# Reshaping an antibody against a HigA2-like protein

The target is a HigA2-like helix-turn-helix domain-containing protein from Pseudomonas: MTEQESYASVWDAICDSPGEATVMKLKSELLMVLQTRVKSCSGKEEAAAFLGITKPRLTELVQGKIDRFTLEQLVQLLVAAGLDVEIQVKPRLPEGH

The starting antibody Fv: VH: QVQLQESGPGLVKPSQTLSLTCSFSGFSTDYRFYSYGWIRQPSGKGLEWLAHIFYKNRKSYNPSLKSRLTISKDTSKNQVSLKITSVTAADTAVYFCAHSQFFDPASNYWGQGTLVTVSS VL: DIQMTQSTSSLSASVGDRVTITCRASQSLGLYLNWYQQKPGKAVKLLIYYASNLQSGVPSRFSGSGSGTDYTLTISSLQQEDFATYFCQQIYSLPFTFGQGTKLEIK

Here is the predicted structure of the unmutated complex.
């Protein structure tokens, strides 16, 4: 197996470990769900109140400032948005395709 | 304000190596989530991604061009470079460098581009 | 590799028109798609990130939508400064890939 210079995602290239990369991939997916949920609100004041956060914090969310959020915070925001969170864990398999 | 400026030879003969340099300014530090890339555009055609360089000089190349490409970064000079070996007329294009922070897509900046012509 | 297709290469429109530019991915990207504007002699500008989020300083007449394989960029009332070439780019996986571009021309 040759040295890896190609990555399935940018998270794999930026992160120091598979664990960190997995956390960042999860955070990006949760953040994108939250952004979609926020767009159903009529304005920033309503969206911020809906999520129980400040308007500056909402701006960070909408702009995708992922490094400003922890995975825990994103889960809490999803629950505030009226969404249930389930976790699936499966064996990591070699994806030699 | 973030700014990127490409520098290249303008004209290169077939079979030679094309060398490009991108100078950047407006960044305060070498942040782990910054990345730098090269994209090219042949005249009247679309954009083709060539390569990116990430934290700790981790690199990713366009698979169809990989054997011919080398990307490097010199943070002391605020420069990113690209070399393309064994050029042909198909490598004639405008070459852009770009900077992005993938955690913050709003931090996504491109240079104005530099034309490189491969001709005898 | 994920292929991005902008089936319309050139589009003619008048100031004030509503314009829709489409982009199709060879697999689902979720929201991992950007839109760019390119004018001759100018730097390429990011307009829309994560499919639908406006970049700072981009007029509200621009909007993006899509979350699967089909994405659109809409300009609700075309202005003279909007005549340019528009590209989509997937940022889901490496290698990053672009649509072929759609040139928006005045007519």
């Amino acid at each position: 197996m040759t040295e890896q210079e190609s990555y399935a995602s940018v998270w794999d290239a930026i992160c120091d470990s598979p664990g960190e990369a997995t956390v960042m991939k999860l955070k990006s997916e949760l953040l994108m769900v939250l952004q979609t949920r926020v767009k159903s609100c009529s304005g920033k004041e309503e969206a911020a109140a809906f999520l129980g956060i400040t308007k500056p914090r909402l701006t960070e969310l909408v702009q995708g400032k992922i490094d400003r959020f922890t995975l825990e915070q994103l889960v809490q925001l999803l629950v505030a948005a009226g969404l249930d969170v389930e976790i699936q864990v499966k064996p990591r398999l070699p994806e030699g395709h | 304000q973030v700014q990127l400026q490409e520098s290249g030879p303008g004209l290169v003969k077939p079979s030679q190596t094309l060398s490009l340099t991108c100078s950047f300014s407006g960044f305060s530090t070498d942040y782990r989530f910054y990345s730098y890339g090269w994209i090219r555009q042949p005249s009247g055609k679309g954009l083709e991604w060539l390569a990116h360089i990430f934290y700790k000089n981790r690199k990713s190349y366009n698979p169809s061009l990989k054997s011919r490409l080398t990307i490097s970064k010199d943070t002391s000079k605020n420069q990113v470079s690209l070399k393309i070996t064994s050029v042909t007329a198909a490598d004639t294009a405008v070459y852009f460098c770009a900077h992005s922070q993938f955690f913050d897509p709003a931090s996504n900046y491109w240079g104005q581009g530099t034309l490189v012509t491969v001709s005898s | 590799d994920i292929q991005m297709t902008q089936s319309t290469s050139s589009l003619s429109a008048s100031v004030g028109d509503r314009v829709t530019i489409t982009c199709r991915a060879s697999q689902s990207l979720g929201l991992y798609l950007n839109w760019y504007q390119q004018k001759p002699g100018k730097a390429v500008k990011l307009l829309i990130y994560y499919a639908s989020n406006l970049q700072s300083g981009v007029p509200s007449r621009f909007s993006g939508s899509g979350s699967g394989t089909d994405y659109t960029l809409t300009i609700s009332s075309l202005q003279q400064e909007d005549f340019a070439t528009y590209f989509c780019q997937q940022i889901y996986s490496l290698p990053f890939t672009f649509g072929q571009g759609t040139k928006l021309e005045i007519k």

The site is largely helical. It offers hydrophobic side chains, including target Val10, Trp11, Ile14 and Met32, and loops bearing Tyr7, Asp16 and Lys65. Numbering runs sequentially along each chain, and each step modifies the template, the best design so far. All structures and binding verdicts here come from computation, not from experiment.

## Light-chain L31V/S93I

Problem: What happens with β-branched side chains in CDR-L1 and CDR-L3?

Solution: The variant is predicted to bind worse. In the template, light-chain Leu31 rests against target Met32, while light-chain Ser93 grazes target Ala8 and Ser9. The variant cannot be placed reliably, so contacts cannot explain the loss.

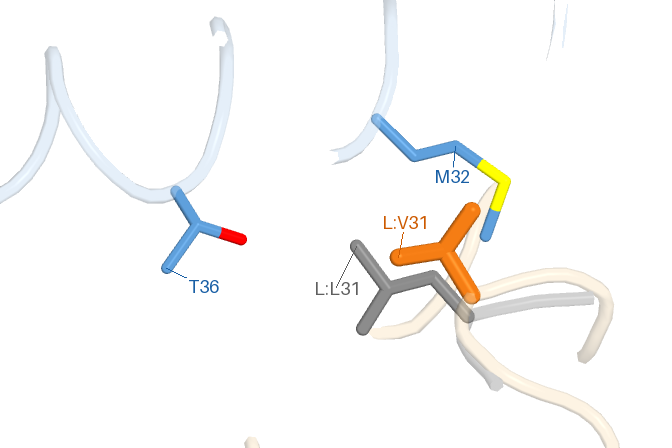
Light-chain L31V overlaid on the template's pose near target Met32 and Thr36, with the old side chain gray, the new orange and the target blue. In every panel, a dashed line is a polar contact in that particular model; only those that persist from model to model count as bonds in the text.

## Light-chain Y50Q/L94S

Problem: How do smaller, polar residues fare in CDR-L2 and CDR-L3?

Solution: They are about level by the score, and the template stays. Light-chain Gln50 meets target Met32, whereas the tyrosine skimmed Gln35. Light-chain Ser94 trades leucine's packing against target Tyr7 for hydrogen bonds to the backbone of Tyr7 and Ala8. Gains and losses may cancel.

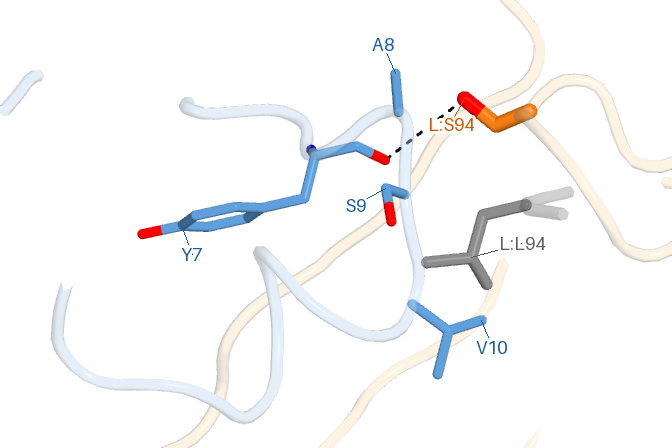
Light-chain L94S beside target Tyr7 through Val10.

## Heavy-chain F103M/D104G

Problem: What if CDR-H3 exchanges a ring and a charge for flexible residues?

Solution: The pair is superior by the score and enters the template. Heavy-chain Met103 keeps phenylalanine's contacts with target Trp11 and Ile66, exchanging Ile14 for Gly64. Heavy-chain Gly104 forfeits the salt bridge to target Lys65, but neighboring Pro105 now meets target Gln63. Flexibility may help the loop settle, though neither substitution is tested alone.

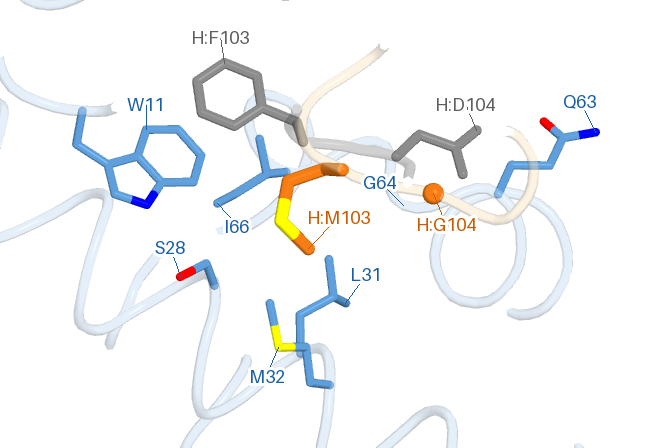
Heavy-chain F103M/D104G near target Trp11, Gly64 and Ile66, with the old binder overlaid on the new pose.

## Heavy-chain R32K/F102Q

Problem: What follows from lysine in CDR-H1 and glutamine in CDR-H3?

Solution: Predicted binding is worse, and the pose moves. Heavy-chain Lys32 retains the salt bridge to target Glu20 but loses arginine's hydrogen bond to the Ile14 backbone. Heavy-chain Gln102 abandons target Val10, a nonpolar partner probably better suited to phenylalanine.

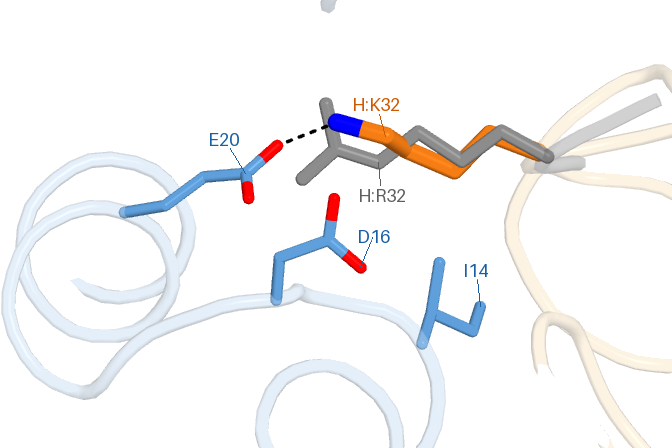
Heavy-chain R32K near target Ile14, Asp16 and Glu20, overlaid in the new pose.

## Heavy-chain F33R/F54W/S60L

Problem: How does charge in CDR-H1 combine with bulk in CDR-H2?

Solution: The result is far inferior by the score. The template's heavy-chain Phe33 covers target Trp11, Ile14 and Met24, its Phe54 covers target Ala13 and Ile14, and its Ser60 is peripheral. Burying arginine could be costly, but without a dependable pose that remains conjecture.

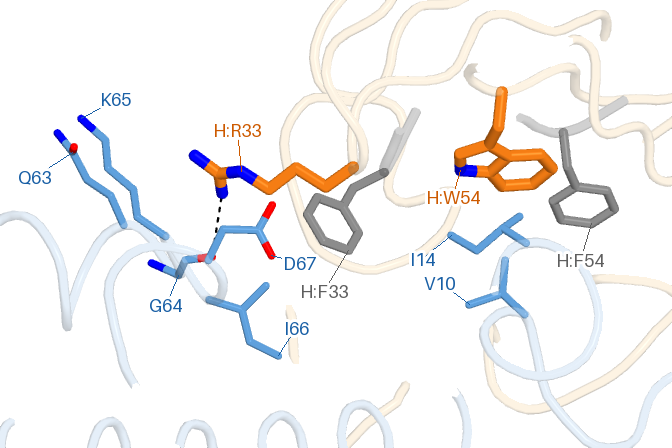
Heavy-chain F33R/F54W with target Val10, Ile14 and Ile66.

## Heavy-chain R58F/Y61E/M103Y

Problem: What do phenylalanine and glutamate in CDR-H2 do alongside tyrosine in CDR-H3?

Solution: This design is predicted to bind worse. Heavy-chain Phe58 touches target Val10 and Ala13 but cannot reproduce arginine's salt bridge to Asp16 or its backbone hydrogen bonds. Heavy-chain Glu61 loses a marginal contact, while Tyr103 gains a hydrogen bond to target Ser28 in a shifted pose. The lost polar network may outweigh that gain.

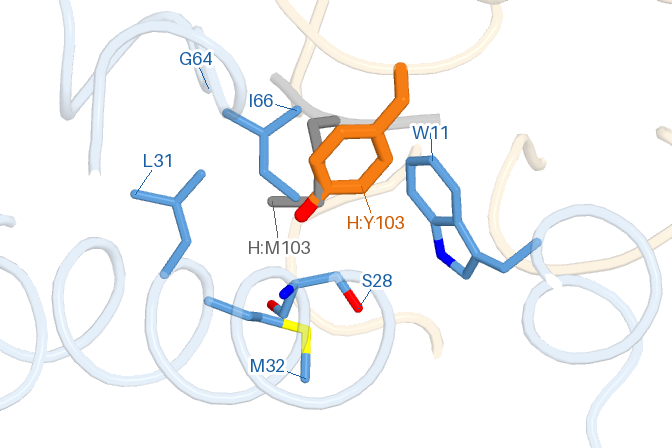
Heavy-chain M103Y among target Trp11, Ser28 and Ile66.

## Heavy-chain Y31F/R58W

Problem: What if CDR-H1 sheds a hydroxyl and CDR-H2 takes tryptophan?

Solution: By the score, the variant is inferior. Heavy-chain Tyr31 only brushed target Asp67, so losing heavy-chain Arg58's bridge to target Asp16 is the likelier cause. No trustworthy pose emerges to confirm this.

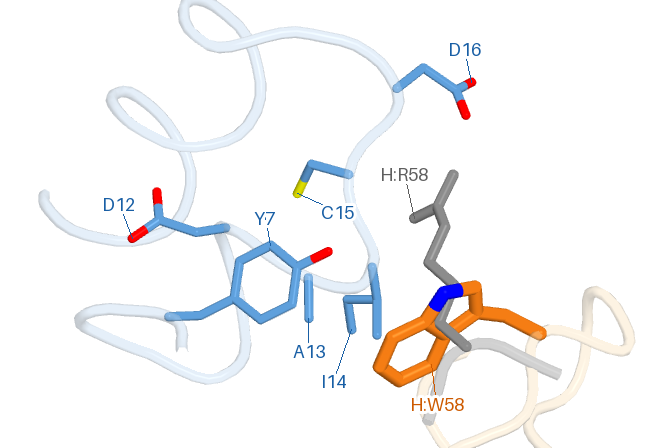
Heavy-chain R58W near target Tyr7, Ala13 and Asp16.

## Heavy-chain R32K and light-chain G30S/L94F

Problem: How does the CDR-H1 lysine fare with serine in CDR-L1 and phenylalanine in CDR-L3?

Solution: Predicted binding is better, and all three carry forward. Light-chain Phe94 extends leucine's contact with target Tyr7 to Ser9 and Val10, adding a backbone hydrogen bond to Ala8. Light-chain Ser30 reaches target Glu29, where glycine had no stable partner. Heavy-chain Lys32 again keeps only its salt bridge, suggesting that the light chain supplies the gain.

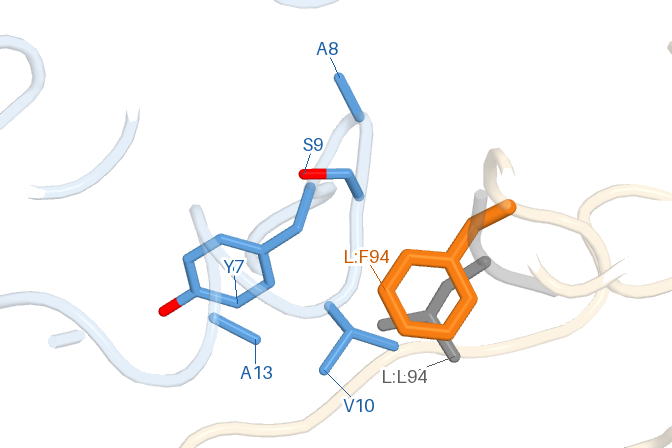
Light-chain L94F beside target Tyr7, Ser9 and Val10.

## Heavy-chain K32L/Y55R

Problem: What happens when a positive charge moves from CDR-H1 to CDR-H2?

Solution: Superior by the score, this design becomes the template. Heavy-chain Leu32 gives up the bridge to target Glu20. Heavy-chain Arg55, replacing a tyrosine that grazed target Ile14, hydrogen-bonds to that residue's backbone and pairs with target Asp16. The charge seems more useful here, where carbonyl and carboxylate lie together.

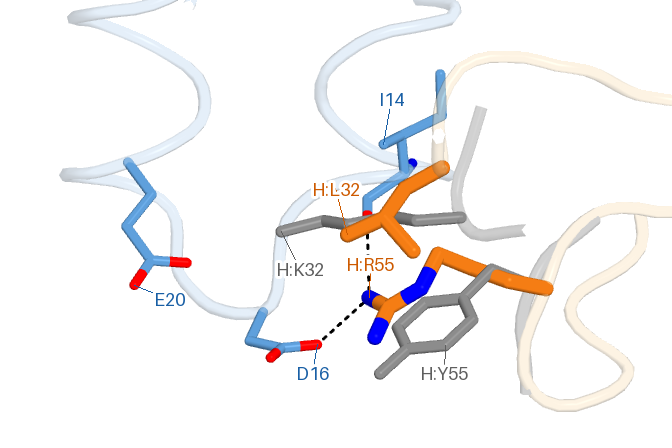
Heavy-chain K32L/Y55R with target Ile14, Asp16 and Glu20.

## Heavy-chain R55E/G104D and light-chain Y92T

Problem: How do acids in CDR-H2 and CDR-H3 combine with threonine in CDR-L3?

Solution: The variant is predicted to bind far worse. Heavy-chain Glu55 loses both of arginine's interactions and may be repelled by target Asp16. Heavy-chain Asp104 recovers the bridge to target Lys65 but loses glycine's backbone hydrogen bond to Gly64. Light-chain position 92 remains marginal.

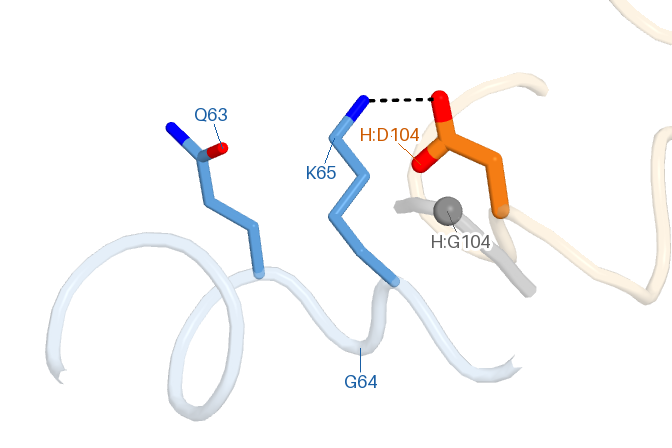
Heavy-chain G104D beside target Gln63, Gly64 and Lys65.

## Heavy-chain R55I/K59D

Problem: What if CDR-H2 trades two basic residues for isoleucine and aspartate?

Solution: That trade is far inferior by the score. Neither new residue holds a target contact, and the pose shifts. Heavy-chain Lys59 was barely involved, which points to the loss of Arg55's bonds, although the added acid may also matter.

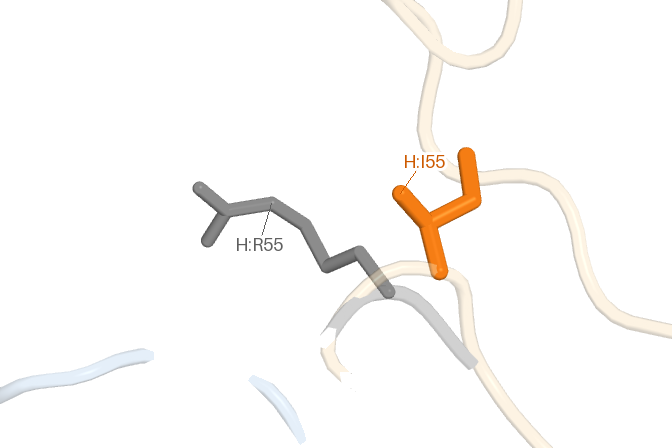
Heavy-chain R55I overlaid in the new pose, with no target residue close enough to draw.

## Heavy-chain F102V/M103Y

Problem: What comes of moving CDR-H3's aromatic ring along by one position?

Solution: Predicted binding is far worse. Heavy-chain Val102 no longer reaches target Val10. Heavy-chain Tyr103 touches target Gly64 and Ile66 but lacks methionine's contacts with Trp11, Ser28 and Leu31. A rigid ring may follow this surface less readily.

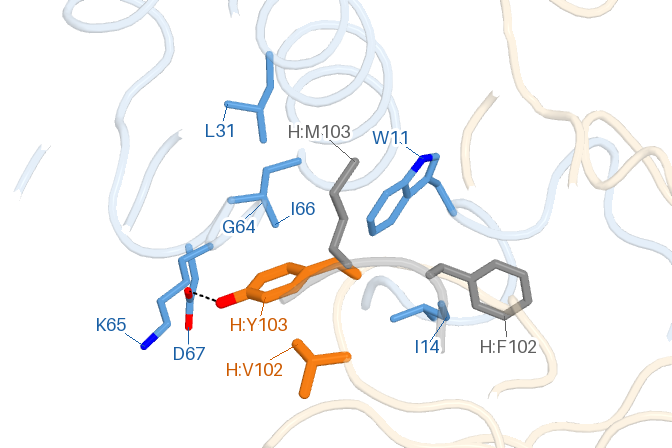
Heavy-chain F102V/M103Y near target Trp11, Leu31 and Ile66.

## Heavy-chain F33P and light-chain Y50L

Problem: How do proline in CDR-H1 and leucine in CDR-L2 compare with aromatics?

Solution: Together they are far inferior by the score. Heavy-chain Pro33 keeps target Trp11 and Ile14 but loses Met24, Ile66 and Asp67. Light-chain Leu50 preserves contact with target Met32, so proline's short reach or constrained backbone is the likelier culprit.

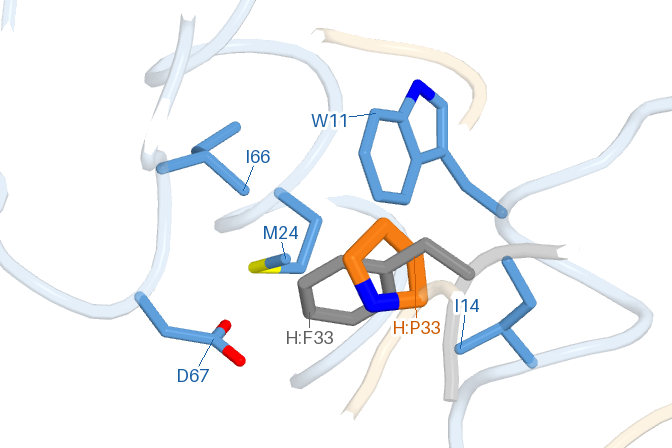
Heavy-chain F33P with target Trp11, Ile14, Met24 and Ile66.

## Heavy-chain R58V and light-chain Y92Q

Problem: What about valine in CDR-H2 with glutamine in CDR-L3?

Solution: This variant is predicted to bind far worse. Heavy-chain Val58 lies against target Tyr7 and Ala13, but arginine's bridge to Asp16 and its backbone hydrogen bonds vanish. Heavy-chain Arg55 loses its bonds too, suggesting that the arginines work together. Light-chain Gln92, like the tyrosine, only skims the target.

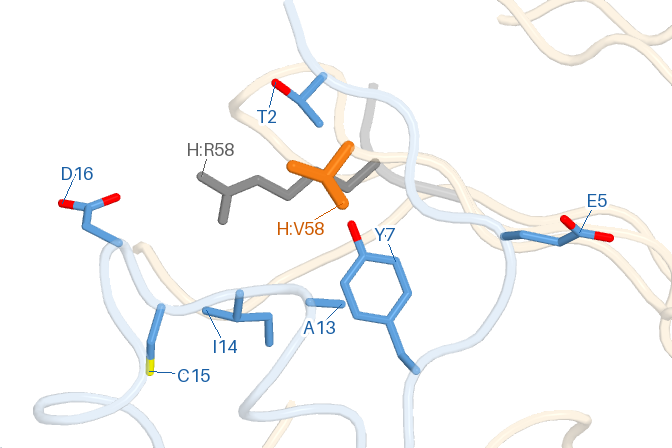
Heavy-chain R58V near target Tyr7, Ala13 and Asp16.

## Heavy-chain Y31E/F33L and light-chain L31G

Problem: What happens with smaller residues across CDR-H1 and CDR-L1?

Solution: By the score, the design is far inferior. Heavy-chain Glu31 loses tyrosine's hydrogen bond to target Lys65, and heavy-chain Leu33 holds none of phenylalanine's contacts. Light-chain Gly31 gives up packing against target Met32 and Val33. Reduced hydrophobic coverage plausibly explains much of the drop.

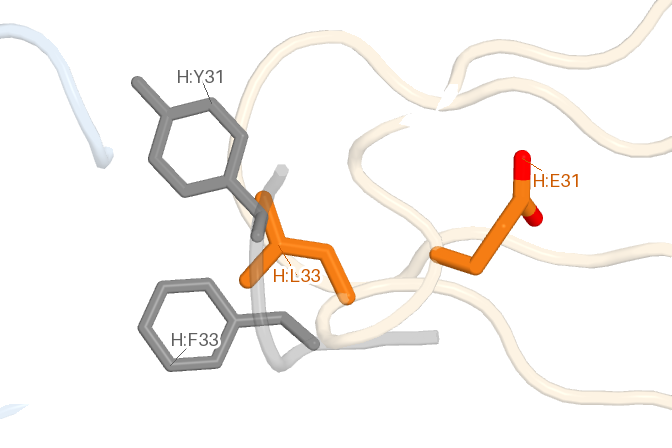
Heavy-chain Y31E/F33L overlaid in the new pose, with no target residue within drawing range.

## Heavy-chain Y31D/F33Y

Problem: What if CDR-H1 takes an aspartate and its phenylalanine gains a hydroxyl?

Solution: Predicted binding is worse. Heavy-chain Asp31 loses the hydrogen bond to target Lys65. Heavy-chain Tyr33 retains target Trp11, Ile14 and Met24 but not Ile66 or Asp67. Either substitution could be responsible.

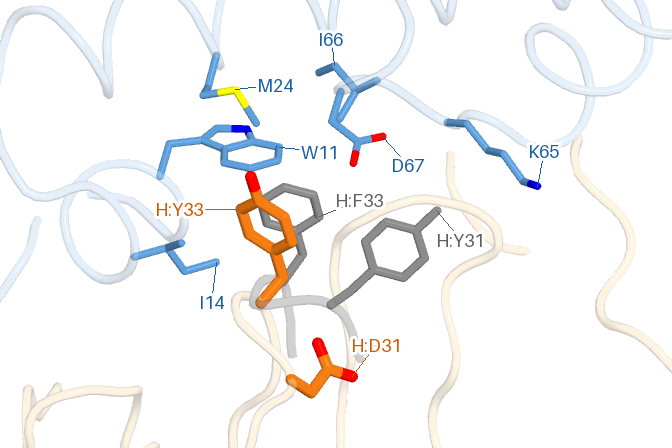
Heavy-chain Y31D/F33Y with target Trp11, Met24, Lys65 and Ile66.

## What this target wants

The best design carries heavy-chain R32L/Y55R/F103M/D104G and light-chain G30S/L94F. It is predicted to bind far better than the start, with moderate confidence in the modelled interface.

Its sequence: VH: QVQLQESGPGLVKPSQTLSLTCSFSGFSTDYLFYSYGWIRQPSGKGLEWLAHIFRKNRKSYNPSLKSRLTISKDTSKNQVSLKITSVTAADTAVYFCAHSQFMGPASNYWGQGTLVTVSS VL: DIQMTQSTSSLSASVGDRVTITCRASQSLSLYLNWYQQKPGKAVKLLIYYASNLQSGVPSRFSGSGSGTDYTLTISSLQQEDFATYFCQQIYSFPFTFGQGTKLEIK

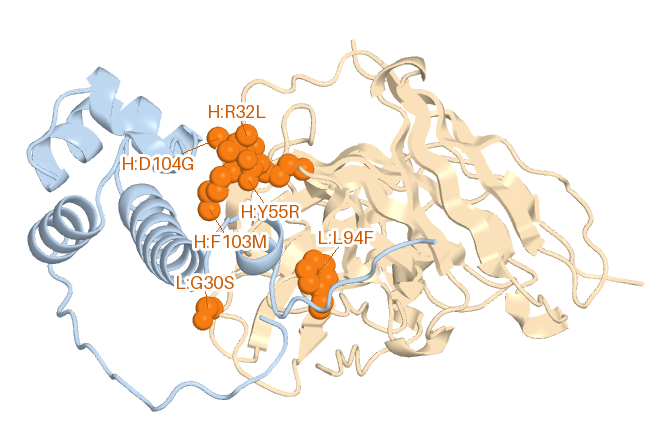
The whole complex, with the target pale blue, the binder pale orange and changed side chains as orange spheres.

The predictions favor broad hydrophobic coverage: heavy-chain Phe33 and flexible Met103 around target Trp11 and Ile66, heavy-chain Phe102 and light-chain Phe94 at target Val10, and light-chain Leu31 against target Met32. They also favor arginines at heavy-chain 55 and 58, engaging target Asp16 and the nearby backbone, and glycine at heavy-chain 104 beside target Gly64.

They argue against replacing those arginines with acidic or nonpolar residues, shrinking those phenylalanines or making them polar, and putting a ring at heavy-chain 103. Because every step combines substitutions, each single-position preference remains an inference.